Recognition of Legionella YhbH by a helical minibinder

The target is the sigma 54 modulation protein YhbH of Legionella londiniensis: MQIQINPGNQVHGYQYVAKEIEAQLTKKLHRFEGYITRIEVHVEDDHQKTGENDKRCLLEARLKHHQPVVASDTAPSYKEAINGAIDKLKRALDSTIGRLSNNG

The starting design is a minibinder of 94 residues: SKKKEDEELKNELKDAIILAKYYIKNPEKLSLDELKYTAPYLEKVAAKAAPKAKPPPKLKPKPGMTPEELLAYYRQALINYYNYFKIVYKILAQ

The two are predicted to dock like this:
Amino acid sequence: MQIQINPGNQVHGYQYVAKEIEAQLTKKLHRFEGYITRIEVHVEDDHQKTGENDKRCLLEARLKHHQPVVASDTAPSYKEAINGAIDKLKRALDSTIGRLSNNG
Amino acid sequence: SKKKEDEELKNELKDAIILAKYYIKNPEKLSLDELKYTAPYLEKVAAKAAPKAKPPPKLKPKPGMTPEELLAYYRQALINYYNYFKIVYKILAQ
């Protein structure tokens, strides 16, 4: 499972964010490792109506024998946006790949 | 409801904008293999956005294009979709 992290805008502290993203993806998606060829990670600022400095994380999991699965989230920090997107991606992968891979 | 559908569309536009902008800024990352996944996704979001504003023409490359011509065609299409998605997003954000 390869992880490609693609910073959109200038990201303060990028090196620490990238290490955390890789750690969380590896940890949380371990059970899908056999099905995922690559995860594309996009992180950008998300300026909503309120003018907040929200962050948005977009995850695209490319699978061996299925079309990609996309999940995303917005939160006040990169860490929160990334974790939220990972949790949504896990749910989408559970639905797509099914519980057969998780019966252990 | 229409308000919930508009909120879902706003989120899909955010994602489509992120993806289109990435390949516009990093054209070397755009391959014909990448387009098998990216182009249908952007067209899907554009179709959902169509009631809000007229979308770009459907992607219809000419038969016989070389790989270089096809990539150039899709690079221009990405710019057109990026600009379109920003327009629809502004409409929804008002």
């Amino acid at each position: 499972m390869q992880i490609q992290i693609n910073p959109g805008n200038q990201v303060h502290g990028y090196q620490y964010v990238a290490k955390e993203i890789e750690a969380q993806l590896t940890k949380k998606l371990h059970r899908f490792e056999g099905y995922i060829t690559r995860i594309e990670v996009h992180v950008e600022d998300d300026h909503q109506k309120t003018g907040e400095n929200d962050k948005r994380c977009l995850l695209e999991a490319r699978l061996k024998h299925h079309q990609p699965v996309v999940a995303s989230d917005t939160a006040p920090s990169y860490k929160e946006a990334i974790n939220g997107a990972i949790d949504k991606l896990k749910r989408a992968l559970d639905s797509t790949i099914g519980r057969l891979s998780n019966n252990g | 409801s229409k308000k919930k559908e508009d909120e879902e569309l706003k989120n899909e536009l955010k994602d489509a904008i992120i993806l289109a902008k990435y390949y516009i800024k990093n054209p070397e990352k755009l391959s014909l293999d990448e387009l098998k996944y990216t182009a249908p996704y952007l067209e899907k979001v554009a179709a959902k956005a169509a009631p809000k504003a007229k979308p770009p023409p459907k992607l219809k490359p000419k038969p016989g294009m070389t790989p270089e011509e096809l990539l150039a065609y899709y690079r221009q299409a990405l710019i057109n979709y990026y600009n379109y998605f920003k327009i629809v997003y502004k409409i929804l954000a008002q």

The site spans several strands of the target and adjoining loops, where charged and polar side chains accompany the nonpolar Leu58. From the binder's first helix, Lys14, Asp15 and Lys21 form salt bridges with target Asp46, Arg56 and Glu44, respectively, while Ile18 and Tyr22 rest against target His42. From the second helix, Glu34 pairs with target Arg38 and Arg62, and Tyr37 meets target Pro68. All structures and effects described here come from a predictive model, not from measurement, and may not reflect real binding.

1. The first mutant combines Lys21His and Asp33Glu. Binder Lys21 pairs with target Glu44, whereas Asp33, in the second helix, has no lasting partner. Our model suggests that the pair enhances recognition of the target. His21 hydrogen-bonds to target Glu44 and Glu33 stays free, while binder Ile18 and Glu34 lose some contacts. Nothing here clearly explains the gain. Both changes are kept, and this mutant becomes the current lead.

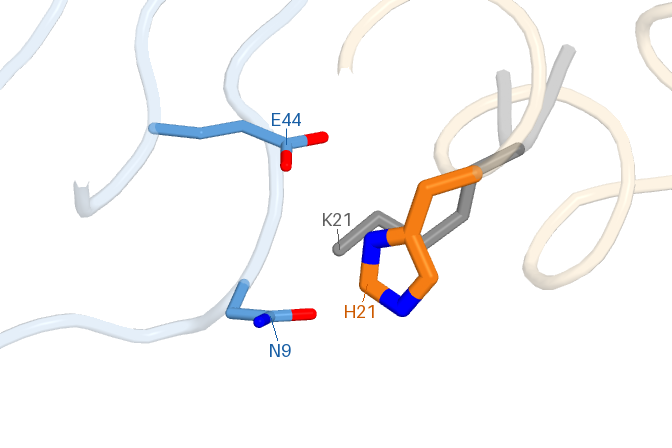
Lys21His beside target Asn9 and Glu44, with the old side chain in gray, the new one in orange and target residues in blue. Throughout, dashed lines are the polar contacts of just the one model drawn; some don't hold up in repeat predictions, and the text doesn't count them.

2. Tyr22His and Glu34Arg alter a ring lying against target Asn6 and His42, and an acid that pairs with target Arg62 near target Glu40. Together they are predicted to weaken binding. In a shifted pose, His22 hydrogen-bonds to target His42 and Glu44, and binder Lys14 loses its salt bridge. Arg34 pairs with target Glu40 but sits near Arg62, so it may merely exchange one repulsion for another.

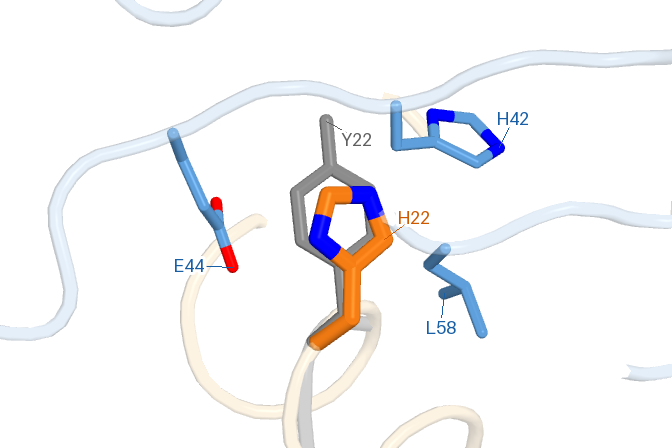
Tyr22His with target His42, Glu44 and Leu58, the old binder superposed on the new pose.

3. Leu19Ala, in the first helix, and Tyr41Met, in the second, replace residues touching target His42 and Val70, respectively. This variant loses predicted affinity. The binder sits differently, with Ala19 against target Val70 and Met41 only grazing Gln67. Reduced packing surface at either position could be responsible.

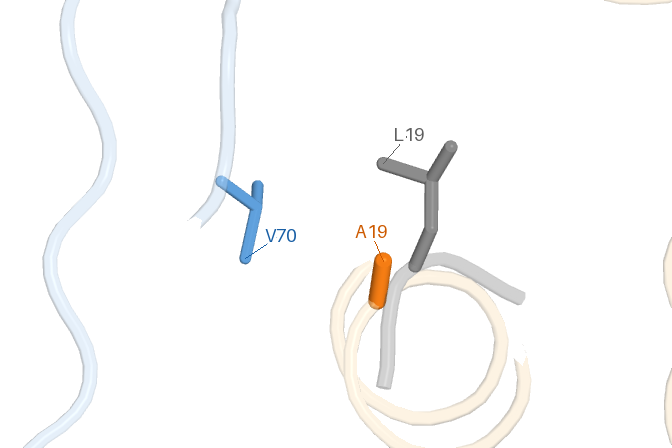
Leu19Ala with target Val70, the old binder superposed on the new pose.

4. Asn11Glu puts an acid in the first helix, where the asparagine only brushes target Arg56. Our model suggests that it severely hinders recognition. No reliable placement of the binder emerges. An acid near an arginine would ordinarily seem favorable, and the contacts do not explain the loss.

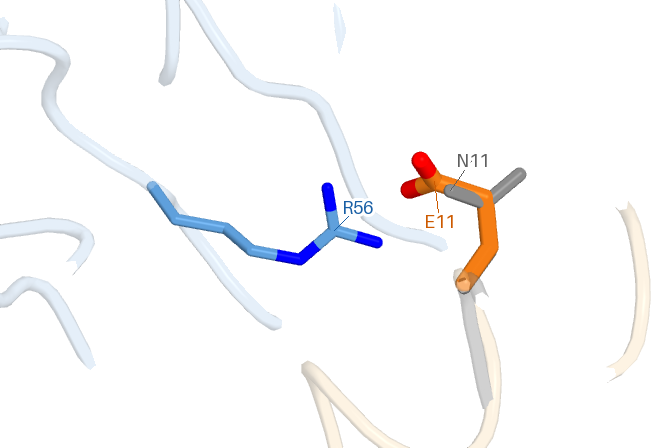
Asn11Glu with target Arg56, the mutant superposed on the earlier pose.

5. Leu19Glu introduces a charge where the leucine lies against target His42. The change is expected to weaken binding greatly, and the arrangement of the complex becomes uncertain. A likely reason is the cost of stripping water from a carboxylate at a position suited to nonpolar packing.

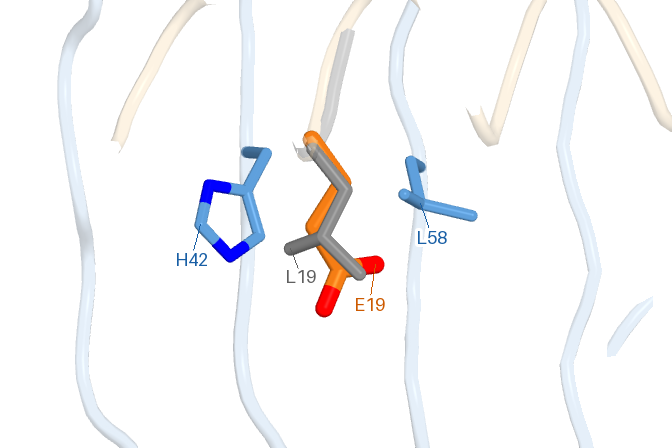
Leu19Glu with target His42 and Leu58, the mutant superposed on the earlier pose.

6. Lys14Arg and Ile17Thr both fall in the first helix. Lys14 pairs with target Asp46 and lies along the like-charged Arg56, while Ile17 skims target Gln48. The variant loses much of its computed affinity and has no dependable pose. A bulkier cation may fit poorly beside target Arg56, or threonine may destabilize the helix, but the two effects cannot be separated.

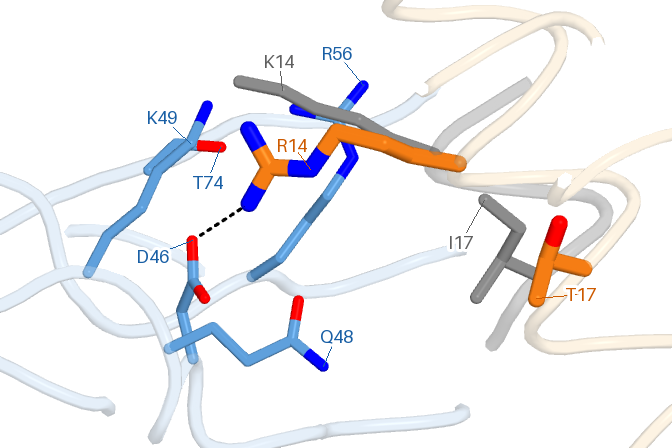
Lys14Arg and Ile17Thr with target Asp46, Gln48, Lys49, Arg56 and Thr74.

7. Asp15Lys comes with Tyr89Asn. Binder Asp15 pairs with target Arg56, touches Leu58 and hydrogen-bonds to Ser72, while Tyr89, in the third helix, rests on target Gln48. Our model suggests that the changes strongly hinder recognition, leaving no trustworthy contacts to inspect. Reversing the charge opposite target Arg56 is a plausible cause, although losing the aromatic ring may contribute.

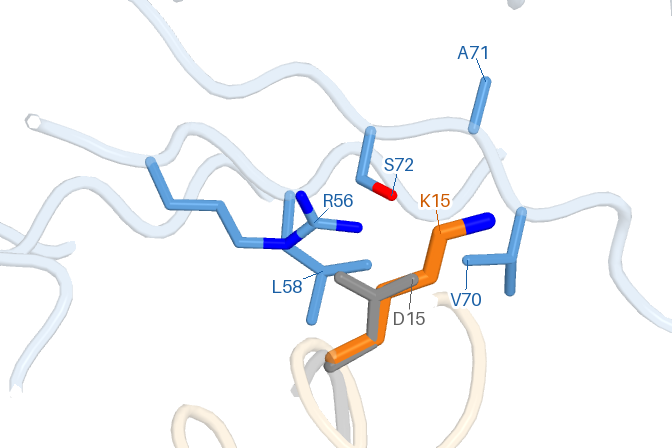
Asp15Lys with target Arg56, Leu58, Val70, Ala71 and Ser72, the mutant superposed on the earlier pose.

8. Asn11Gln and Val45Ile each add one carbon. Asn11 scarcely reaches target Arg56, and Val45, in the second helix, makes no persistent contact with the target. The changes are predicted to weaken binding sharply, and the binder cannot be placed with confidence. The old contacts offer no explanation for so large an effect.

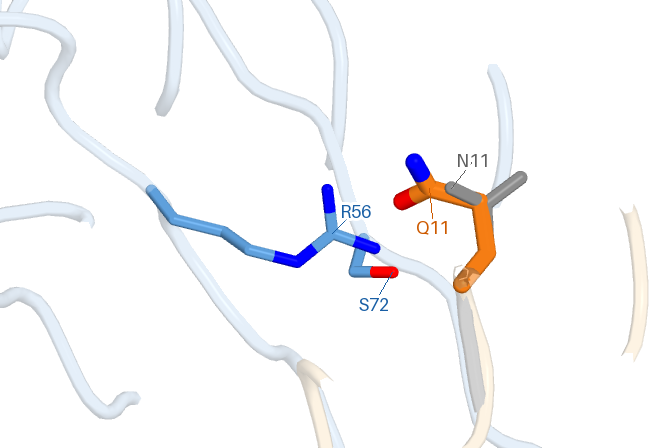
Asn11Gln with target Arg56 and Ser72, the mutant superposed on the earlier pose.

9. Ile17Leu and Glu34Gly replace a marginal neighbor of target Gln48 and the acid paired with target Arg62. This variant suffers a large loss of modelled affinity and finds no well-defined pose. Glycine removes the side chain and tends to loosen helices, which may account for the result, though a role for Leu17 cannot be excluded.

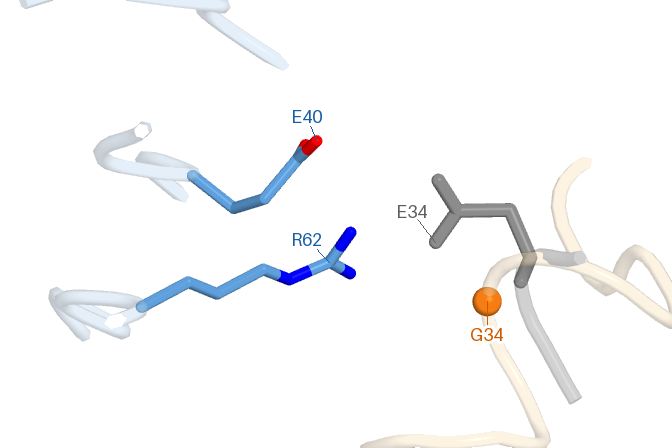
Glu34Gly with target Glu40 and Arg62.

10. Pro40Glu replaces a proline in the second helix that has no regular contact with the target. Our model suggests that this enhances recognition. The pose shifts, and binder Glu40 settles against target Gln67. Binder Ile18 and Leu19 both gain contact with target Leu58, and Leu19 also reaches target Glu60. Meanwhile Ile18 leaves target Arg56, and binder Glu34 gives up both its salt bridge to target Arg62 and its unfavorable approach to target Glu40. Removing proline may regularize the helix and allow closer nonpolar packing. This mutant becomes the current lead.

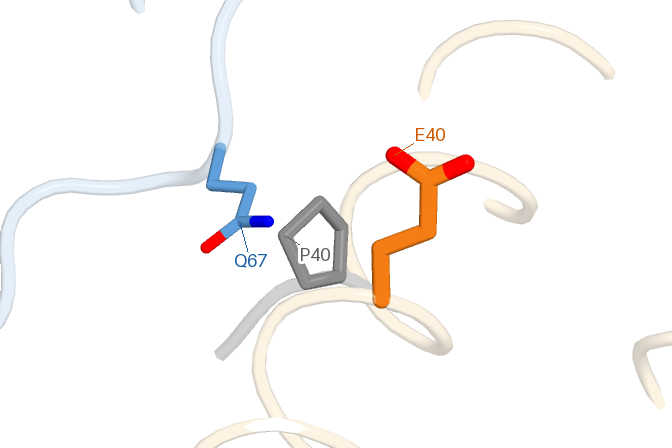
Pro40Glu with target Gln67, the old binder superposed on the new pose.

11. Glu40Tyr exchanges the binder's new glutamate, which touches target Gln67, for an aromatic residue. It is predicted to leave binding essentially unchanged. Tyr40 makes the same contact, suggesting that the earlier gain owes more to packing or the removal of proline than to charge. The current lead retains glutamate.

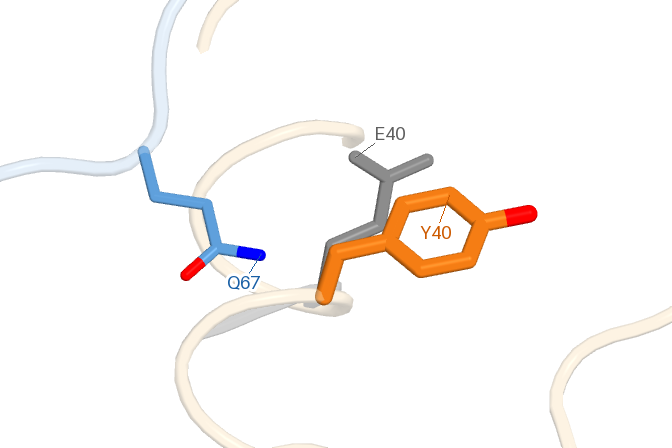
Glu40Tyr with target Gln67.

12. Asn11Glu is now combined with Tyr22Phe. Asn11 still only brushes target Arg56, while Tyr22 lies against target Asn6 and His42 and hydrogen-bonds to the former. The variant gains predicted affinity. Glu11 forms a salt bridge and a backbone hydrogen bond with target Arg56, and Phe22 preserves the ring's packing without the hydroxyl. Since Asn11Glu alone is very damaging in mutant 4, its effect seems to depend on context, perhaps the shifted pose or Phe22. Both changes enter the current lead.

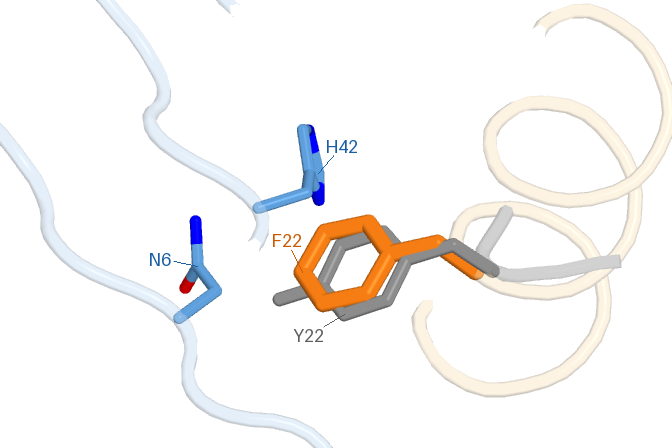
Tyr22Phe with target Asn6 and His42.

13. Lys44Glu and Val45Ala alter neighbors in the second helix, of which only Lys44 steadily touches the target, at Gln67. Our model suggests that they have little effect on recognition. Binder Glu44 hardly reaches target Gln67 and Ala45 has no partner, so the lysine's contact appears dispensable here. Neither change is kept.

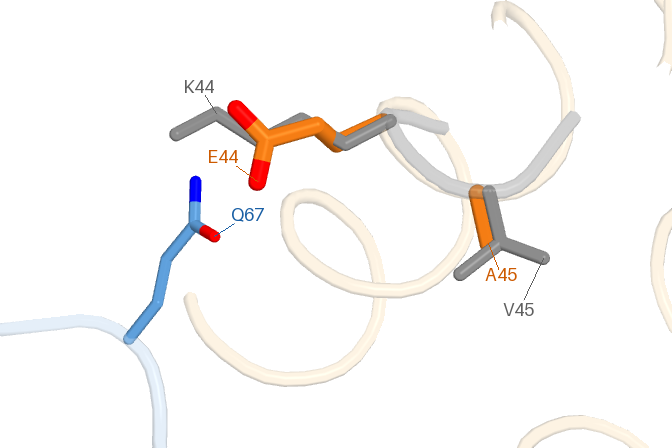
Lys44Glu and Val45Ala with target Gln67.

14. Ser31Asp, at a loop position without a stable target contact, accompanies Lys44Glu, which again replaces the lysine on target Gln67. The pair is expected to weaken binding. Binder Glu44 hydrogen-bonds to that glutamine and Asp31 remains free, so the contacts give no clear reason. Comparison with mutant 13 points tentatively to Asp31, although the two also differ at position 45.

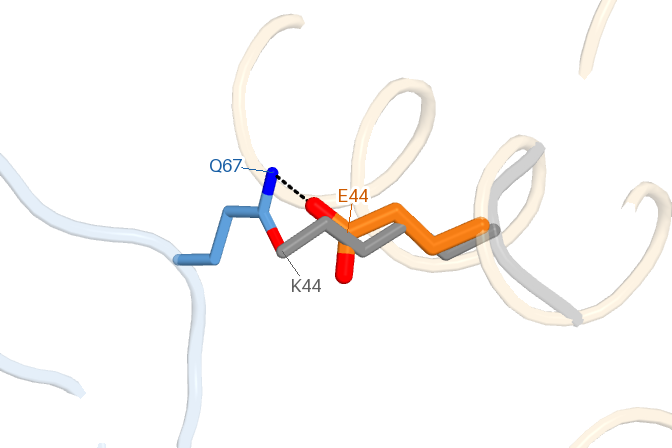
Lys44Glu with target Gln67.

15. Lys14Tyr and Leu30Gln replace the lysine that meets target Asp46 and Arg56, and a loop leucine that grazes target Arg38 and Arg62. The variant roughly keeps its computed affinity. Tyr14 lies against both of the lysine's partners, and Gln30 stays peripheral. Binder Tyr23 gains a hydrogen bond to target Arg38, while Glu11, Ile18 and Leu19 lose contacts. Ring packing and relief of repulsion may offset the missing salt bridge. The current lead stands.

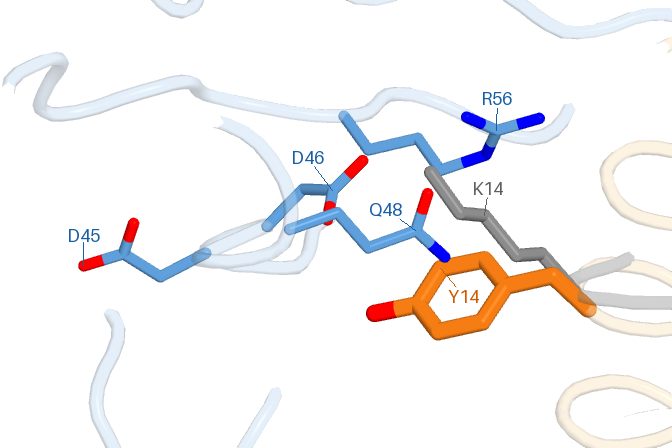
Lys14Tyr with target Asp45, Asp46, Gln48 and Arg56.

16. Lys14Glu reverses the charge facing target Asp46 and Arg56, and Lys29Ile replaces a loop residue whose backbone hydrogen-bonds to target Arg38. Our model suggests that the combination greatly hinders recognition. Glu14 pairs with target Arg56 instead of Asp46, and Ile29 only skims target Arg38 and Glu40. With binder Glu11 and Asp15 already at that arginine, Glu14 may crowd too much negative charge near target Asp46. The lost loop hydrogen bond may also matter.

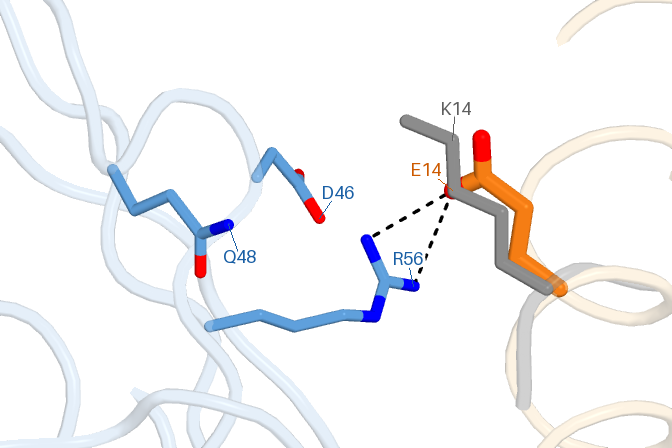
Lys14Glu with target Asp46, Gln48 and Arg56.

17. Leu19Tyr enlarges a residue now nestled among target His42, Leu58, Glu60 and Val70. It is predicted to weaken binding severely. Tyr19 hydrogen-bonds to the backbone of target Pro68 but retains only Val70 of the former partners, and binder Ile18 loses touch with target His42. The ring is probably too large for the space that leucine fills.

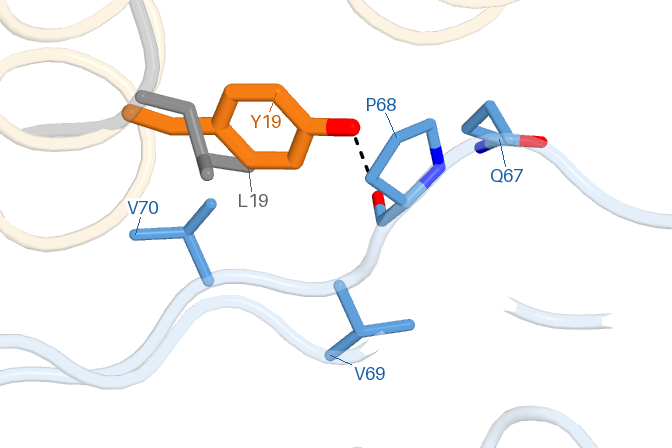
Leu19Tyr with target Gln67, Pro68, Val69 and Val70, the old binder superposed on the new pose.

The best design overall is mutant 12, which carries Asn11Glu, Lys21His, Tyr22Phe, Asp33Glu and Pro40Glu. Its interface is modelled with confidence, and its predicted binding is far better than that of the starting design.

Its sequence is: SKKKEDEELKEELKDAIILAHFYIKNPEKLSLEELKYTAEYLEKVAAKAAPKAKPPPKLKPKPGMTPEELLAYYRQALINYYNYFKIVYKILAQ

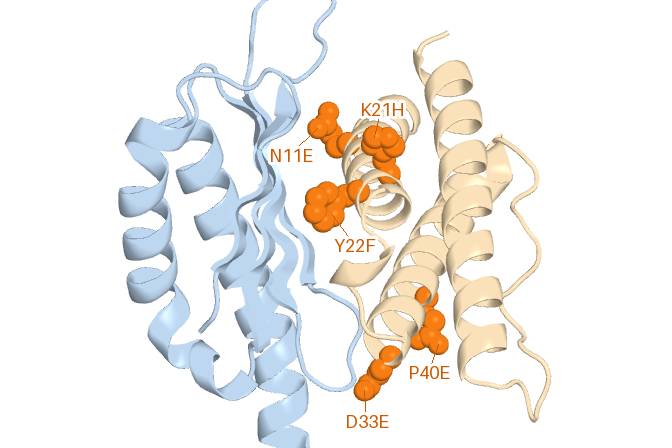
The final complex, with the target in pale blue, the binder in pale orange and side chains that differ from the start as orange spheres.

For this target, the predictions favor a helix that lays nonpolar side chains across the strands. Binder Ile18 and Leu19 cover target His42 and Leu58, and Phe22 rests on target Asn6 and His42. Position 19 appears to need a medium-sized aliphatic residue, since glutamate and tyrosine each fare far worse on their own. Beside this patch, acids at binder positions 11 and 15 engage target Arg56, though Glu11 is favored only in the company of Pro40Glu and Tyr22Phe. Binder Lys14 pairs with target Asp46, and tyrosine is tolerated there alongside Leu30Gln.

The loop and second helix supply the rest. Binder Lys29, Glu34 and Thr38 make polar contacts with target Arg38 or Arg62, while Tyr37 and Tyr41 cover the target loop from His65 to Pro68. At binder position 40, glutamate and tyrosine serve about equally, and proline is best avoided. The predictions also disfavor mutants with lysine at 15, glutamate or arginine at 14, or arginine or glycine at 34, although each of these cautions rests on a double change.